The target was a nucleotidyltransferase domain-containing protein from Clostridia, possibly a single domain of it. Its site combined strand and helix surfaces with the C-terminal loop.

Target sequence: MKSNVEYELDFDLREEIREIKNLISKHIINSEVYLFGSVSKGQYSKNSDIDILVLIDDEKSLRELRNLRHFLEDEIECLRLNREVDIKLYTKNRFLDISSHPSFEQAILKDLVDIRSW

Starting binder, a 126-residue nanobody: EVQLVESGGGLVQPGGSLRLSCAASGFLFGFLDVIHWVRRAPGKGEELVARLTPANGATYYADSVKGRFTISADISKNTAYLQMNSLRVEDTAVYYCARGNIWDAEEYDRGALEHWGQGTLVTVSS

This is the structural model for those sequences.
Amino acid sequence: MKSNVEYELDFDLREEIREIKNLISKHIINSEVYLFGSVSKGQYSKNSDIDILVLIDDEKSLRELRNLRHFLEDEIECLRLNREVDIKLYTKNRFLDISSHPSFEQAILKDLVDIRSW
Amino acid sequence: EVQLVESGGGLVQPGGSLRLSCAASGFLFGFLDVIHWVRRAPGKGEELVARLTPANGATYYADSVKGRFTISADISKNTAYLQMNSLRVEDTAVYYCARGNIWDAEEYDRGALEHWGQGTLVTVSS
Repeated sequence: MKSNVEYELDFDLREEIREIKNLISKHIINSEVYLFGSVSKGQYSKNSDIDILVLIDDEKSLRELRNLRHFLEDEIECLRLNREVDIKLYTKNRFLDISSHPSFEQAILKDLVDIRSW
Repeated sequence: EVQLVESGGGLVQPGGSLRLSCAASGFLFGFLDVIHWVRRAPGKGEELVARLTPANGATYYADSVKGRFTISADISKNTAYLQMNSLRVEDTAVYYCARGNIWDAEEYDRGALEHWGQGTLVTVSS
């Protein structure tokens, strides 16, 4: 029995997610890229967003992170995907800190699917 | 398929050294992972030997191996290691690599570990 979310998703959705991952990895070296939300849990409709978490090494201000997130969103727009893509972008240390306390970030930890090898 | 594969075991004399490797395939070791080495000696229960938390570099070693064993990881090679020095007969066991998460309790909990290797046998004998 397959235990990998990748092979449980609709083919078109899986390919869209792979395109998003490849684009992010191209622009941000050493990023870790995760799928979360309803898609990662197999509880999605045709209108469900693709929720992506990106963790990066570099120290960046909140403003710099927002600018980088907007840049990624603009690049993803050029892919002309069928679904909206929601990007959450953090430095690794900040994400570790926030997720160690009750928070949205802590709540999604068990749903994270590492998609770097997709 | 997701796999952890241990290697580097074998027969060694007391006082000798071995380096165990744990190669991951089908997934990449990441910032949120915790790497475990666990051993099972014949007729005995499991013992957590060493644990590495790459996110902050924290390590744990069982008292029985402190100063002799070193856990490490090379993320670029997707491989974890256990360097075992000054080996003793009582280190004879099957050694397993296992993957856990940084949000699990610090206490060893076999049920929380997501992936386990098949093990590599280390025999320390003259």

Every structure and binding effect described here was predicted by computation, not measured. Numbering is sequential along each chain and follows no antibody scheme.

In the starting binder's CDR1, Leu28 and Phe29 made backbone hydrogen bonds to target Arg116, and Phe31 made one to target Glu32. Binder Leu32 rested on target Leu55 and Phe95, while Ile102 and Trp103 of CDR3 met target Leu96 and Leu109, respectively. All substitutions were in the binder, and each variant was compared with its parent, the best design up to that point.

## Variant 1: Leu28 to Glu

Changing Leu28 to Glu was predicted to weaken recognition of the target. Leucine had lain against target Arg116, whereas the variant could not be placed reliably. Although glutamate can pair with arginine, nonpolar contact along the arginine side chain may have mattered more.

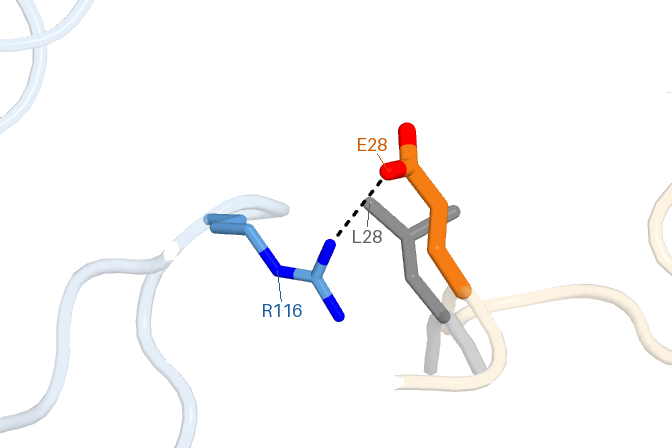
Leu28 to Glu beside target Arg116, with the old side chain in gray, the new one in orange and the target in blue. Here and below, any dashes link polar atoms that lie close in one sampled model; some don't hold up in repeat predictions, and the text doesn't count them.

## Variant 2: Leu28, Phe31 and Trp103

Together, Leu28 to Phe, Phe31 to Val and Trp103 to Pro produced much looser predicted binding than the parent. The original residues had covered target Arg116, Lys92, Leu96 and Leu109. No dependable arrangement emerged, and the loss could not be assigned to any one substitution.

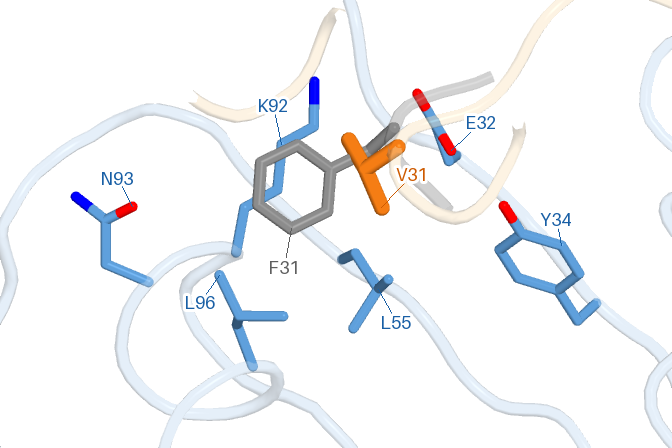
Phe31 to Val, overlaid on the parent's pose, near target Glu32, Lys92 and Leu96.

## Variant 3: Leu32 to Phe

Carrying Leu32 to Phe, the binder was essentially unchanged in predicted binding, and the parent was retained. The ring kept leucine's contacts with target Leu55 and Phe95 and added Tyr34, Leu109 and Leu112. However, binder Ile102 lost its packing against target Leu96, which may have offset the gain.

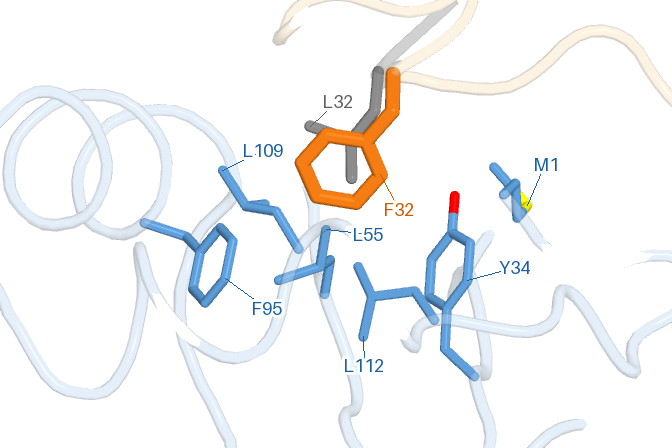
Leu32 to Phe among target Tyr34, Leu55, Phe95, Leu109 and Leu112.

## Variant 4: Phe31 to Trp

In the model, the Phe31 to Trp variant looked like a worse binder than the parent. Phenylalanine had sat against target Lys92 and Leu96 while bonding through its backbone to target Glu32. Placement became uncertain with tryptophan, perhaps because the larger ring could not satisfy both interactions.

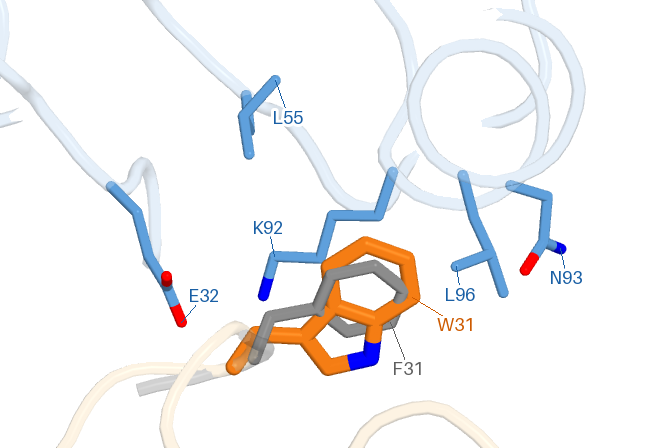
Phe31 to Trp near target Glu32, Lys92 and Leu96.

## Variant 5: Phe29 to Asn

Compared with the parent, the binder carrying Phe29 to Asn showed a large loss of predicted affinity. Its position on the target was unresolved. Phenylalanine's only clear contact had been a backbone bond to target Arg116, which asparagine could also make, so the contacts did not explain the loss.

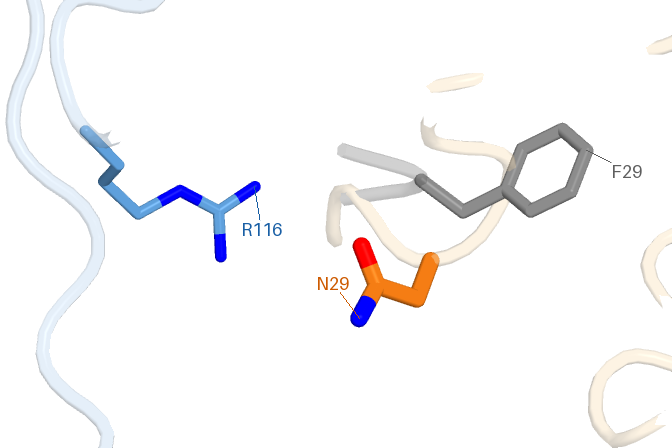
Phe29 to Asn beside target Arg116.

## Variant 6: Phe27 to Met

The model suggested that Phe27 to Met left affinity higher than before, and this variant became the parent. Both side chains at this CDR1 position only grazed target Ser117. Flexible methionine may have eased the neighboring loop residues into place, but no contact change accounted for the gain.

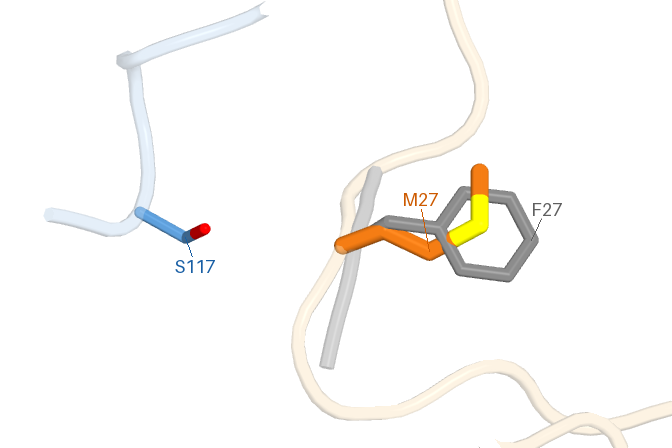
Phe27 to Met beside target Ser117.

## Variant 7: Asp33 to Thr

With Asp33 to Thr, recognition of the target was expected to deteriorate. The CDR1 aspartate had brushed target Met1, and threonine made no lasting contact. So faint an interaction offered little explanation, although the negative charge may have suited the target's amino terminus.

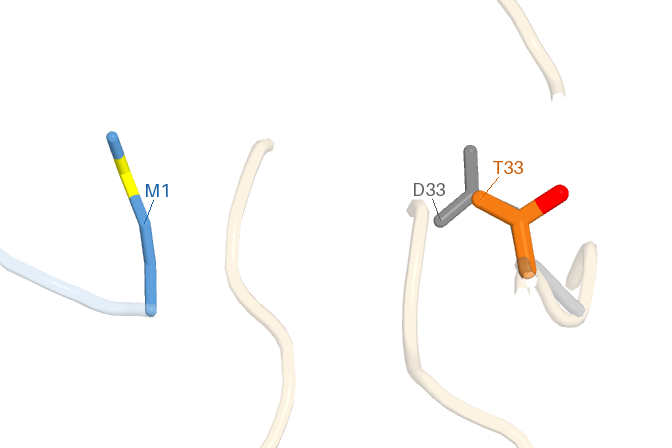
Asp33 to Thr near target Met1.

## Variant 8: Leu28, Asp33 and His115

Combining Leu28 to Tyr, Asp33 to Trp and His115 to Thr produced far looser computed binding. In the parent, Leu28 had engaged target Arg116, Asp33 had grazed target Met1, and His115 of CDR3 had hydrogen-bonded to target Ser3. The variant had no well-defined placement, and either added CDR1 bulk or removal of the histidine could have contributed.

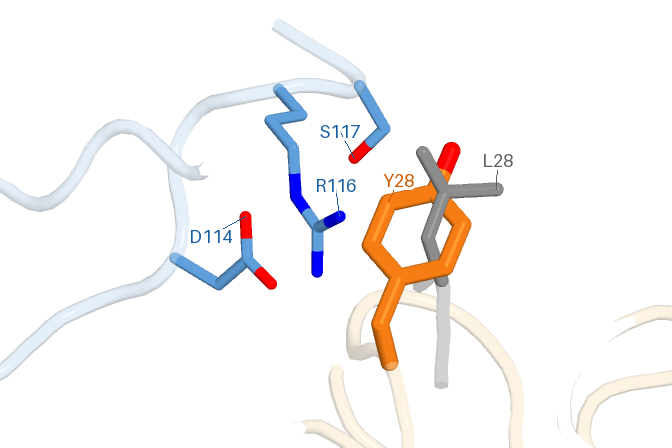
Leu28 to Tyr near target Asp114, Arg116 and Ser117.

## Variant 9: Leu32, Asp33 and Trp103

Carrying Leu32 to Phe, Asp33 to Arg and Trp103 to Ser, the binder was severely impaired in predicted binding. No trustworthy complex was obtained. Because Phe32 had been tolerated earlier, the likelier causes were the charge reversal near target Met1 and removal of the tryptophan from target Leu109, though neither was tested alone.

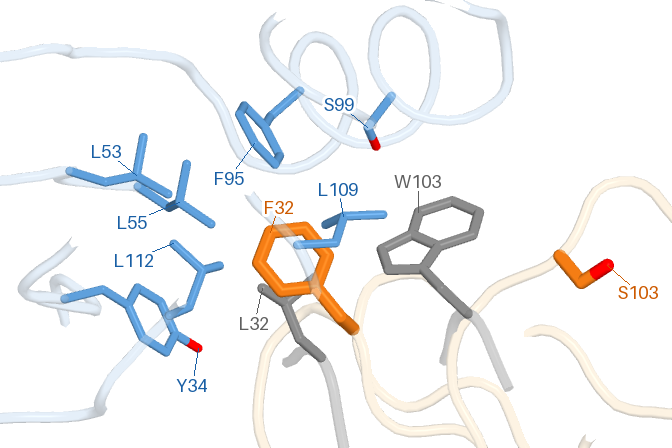
Leu32 to Phe and Trp103 to Ser near target Tyr34, Leu55, Phe95 and Leu109.

## Variant 10: Arg99 to Lys

The Arg99 to Lys variant was modelled as a better binder than the parent and replaced it. The CDR3 arginine had lightly touched target Met1, whereas lysine had no persistent partner on the target. Binder Ala55 in CDR2 gained packing against target Leu96, while binder Glu114 lost its contact with target Met1. With charge conserved, the benefit may have come indirectly from a resettling of the loops.

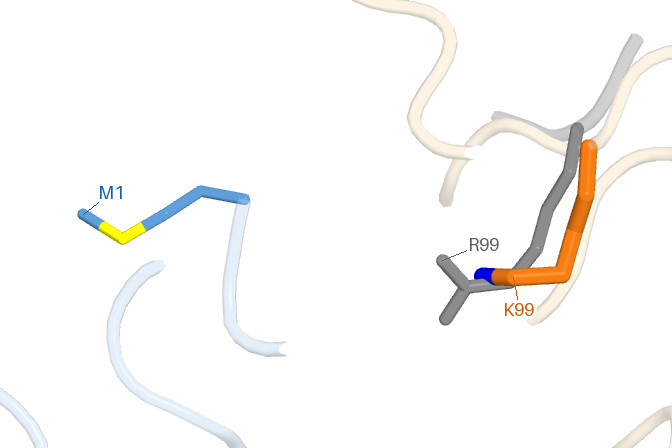
Arg99 to Lys near target Met1.

## Variant 11: Phe29, Phe31 and Ile102

Relative to the parent, the binder carrying Phe29 to Leu, Phe31 to Asn and Ile102 to Phe showed a steep loss of computed affinity. The two phenylalanines had supplied backbone bonds to target Arg116 and Glu32, while Ile102 had only skimmed target Leu96. The variant's orientation was uncertain. Removing both CDR1 rings was a plausible cause, but the three effects could not be separated.

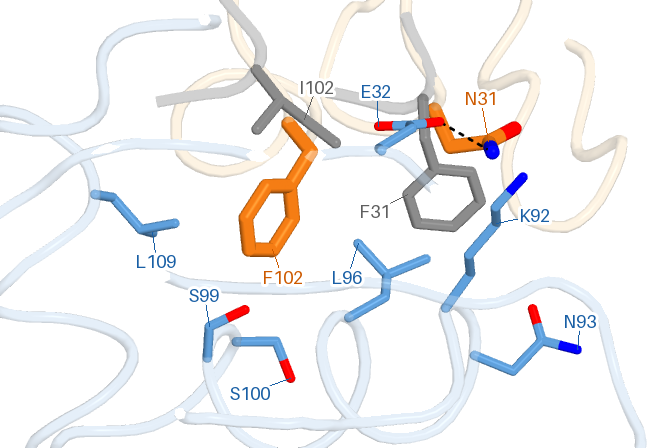
Phe31 to Asn and Ile102 to Phe near target Glu32, Lys92, Leu96 and Leu109.

## Variant 12: Leu32 to Tyr

According to the model, Leu32 to Tyr left affinity lower than before. Leucine had contacted target Tyr34 and Leu55. Tyrosine kept target Leu55, reached Lys92 and Leu96, and hydrogen-bonded to the Lys92 backbone, but the binder shifted. Its Phe31 and Ala55 gave up target Leu96 to Ile102 and Trp103, and the tryptophan also exchanged target Lys110 for Phe95. Since phenylalanine had been tolerated, accommodating the hydroxyl probably drove the rearrangement.

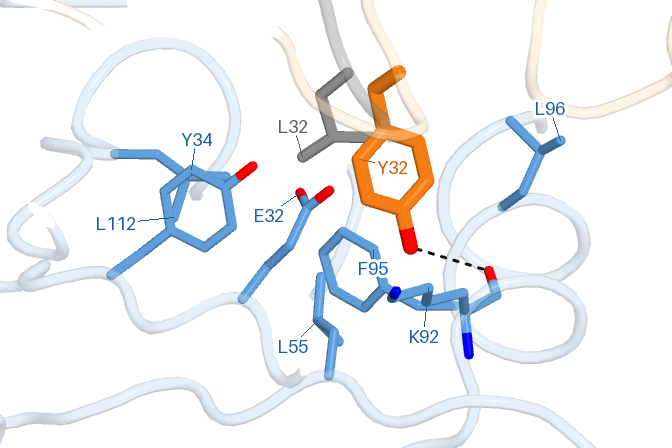
Leu32 to Tyr among target Tyr34, Leu55, Lys92 and Leu96.

## Variant 13: Phe29 to Arg

Changing Phe29 to Arg was predicted to degrade recognition sharply. The backbone bond to target Arg116 gave way to a poorly determined complex. Repulsion from that arginine was possible, but the similar result with neutral asparagine pointed to loss of the phenylalanine itself.

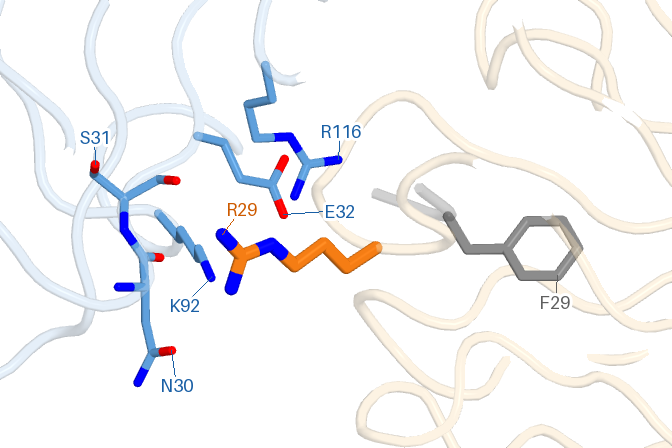
Phe29 to Arg, overlaid on the parent's pose, near target Glu32, Lys92 and Arg116.

## Variant 14: Phe29 to Val

Phe29 to Val produced much looser modelled binding than the parent. Valine kept the backbone bond to target Arg116, but neighboring binder Leu28 lost its own. Hydrophobicity alone thus appeared insufficient, and the phenyl ring may have held CDR1 in a shape that allowed both bonds.

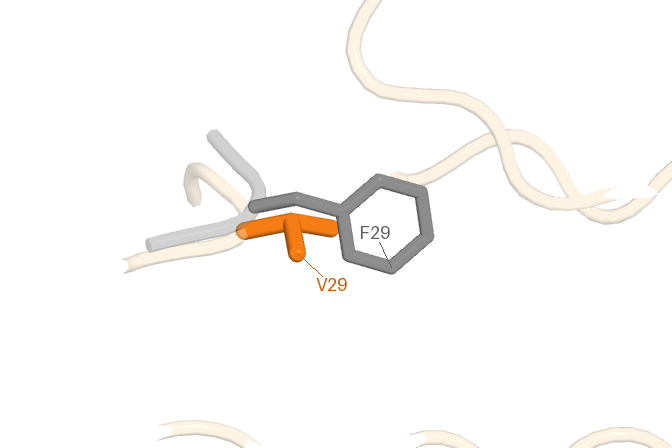
Phe29 to Val, with no target residue near enough to be drawn.

## Variant 15: Leu28, Phe29 and Leu32

With Leu28 to Trp, Phe29 to Met and Leu32 to Phe, the binder was greatly impaired in predicted binding. The parent residues had engaged target Arg116, Tyr34 and Leu55, but the variant could not be positioned with confidence. Earlier variants made the loss of Phe29 a likely contributor, without excluding the other substitutions.

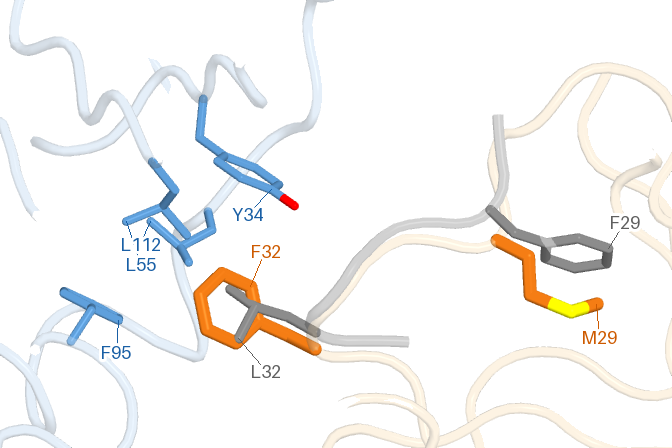
Leu32 to Phe and Phe29 to Met, with target Tyr34, Leu55, Phe95 and Leu112.

## Variant 16: Phe31 to Gln

In the prediction, the Phe31 to Gln variant looked like a far worse binder than the parent. No reliable placement was found once the ring against target Lys92 and Leu96 was gone. A polar amide was presumably a poor match for leucine and the hydrocarbon portion of lysine.

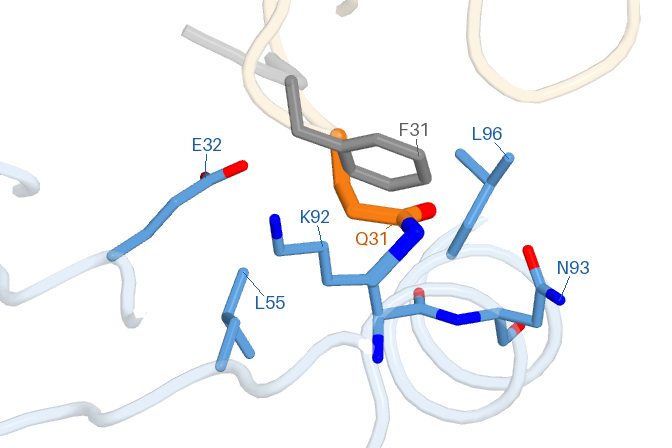
Phe31 to Gln near target Glu32, Lys92 and Leu96.

## Variant 17: Pro54, Asn101 and Glu114

The binder carrying Pro54 to Leu in CDR2, with Asn101 to Gly and Glu114 to Asp in CDR3, showed a gain in predicted affinity and became the parent. Of the old residues, only Glu114 had made even a glancing contact, with target Lys2, and none of the new ones touched the target consistently. Binder Ile102, however, now lay against target Leu109. This suggested a change in loop shape, which could not be credited to any single substitution.

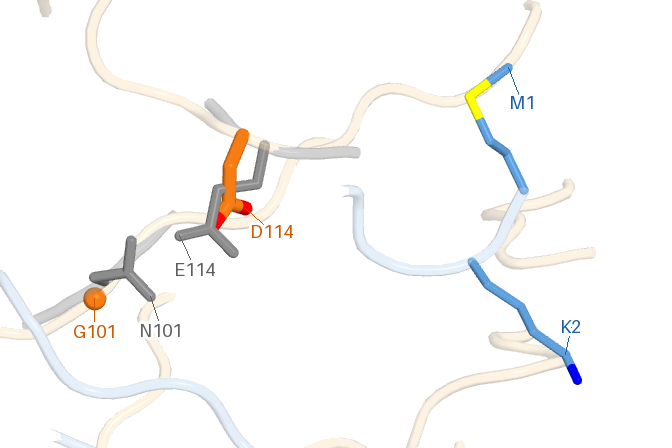
Glu114 to Asp and Asn101 to Gly, with target Met1 and Lys2.

## Variant 18: Gly101 to Leu

The model indicated that Gly101 to Leu lowered affinity. Unlike glycine, leucine reached target Leu109 and Leu112, but only marginally, and binder Ile102 and Trp103 both lost their packing against Leu109. The bulky nonpolar side chain may have displaced two better-placed neighbors.

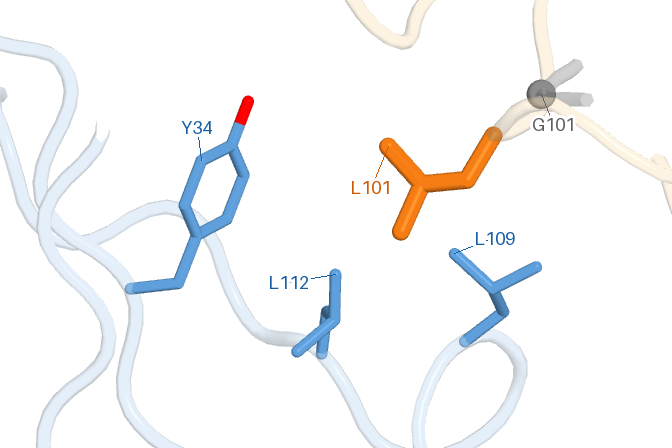
Gly101 to Leu near target Tyr34, Leu109 and Leu112.

## Final design and target preferences

Variant 17 was the best design overall, carrying Phe27 to Met, Pro54 to Leu, Arg99 to Lys, Asn101 to Gly and Glu114 to Asp. Its predicted binding was far better than that of the starting nanobody, and its interface was modelled with moderate confidence.

Final sequence: EVQLVESGGGLVQPGGSLRLSCAASGMLFGFLDVIHWVRRAPGKGEELVARLTLANGATYYADSVKGRFTISADISKNTAYLQMNSLRVEDTAVYYCAKGGIWDAEEYDRGALDHWGQGTLVTVSS

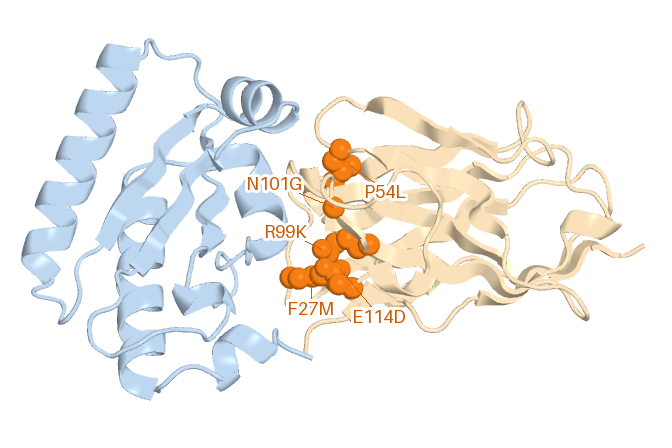
The final complex, with the target in pale blue, the binder in pale orange and side chains differing from the start as orange spheres.

The predictions favored a hydrophobic CDR1 anchored by backbone hydrogen bonds. This meant leucine at binder position 28 against target Arg116, phenylalanine at 29, possibly to shape the loop, and phenylalanine at 31, bonded to target Glu32 and resting on Lys92 and Leu96. Binder position 32 accepted leucine or phenylalanine against target Tyr34, Leu55 and Phe95. Nonpolar contacts from the other loops completed the interface, with Ala55 on target Leu96, Ile102 on target Leu109, and Trp103 on target Leu109 and Lys110.

The predictions disfavored every tested replacement of binder Leu28, Phe29, Phe31 and Asp33, although several appeared only in combination, as well as tyrosine at 32 and leucine at 101. They favored leaving the central contacts intact and adjusting surrounding loop residues that made little or no contact with the target.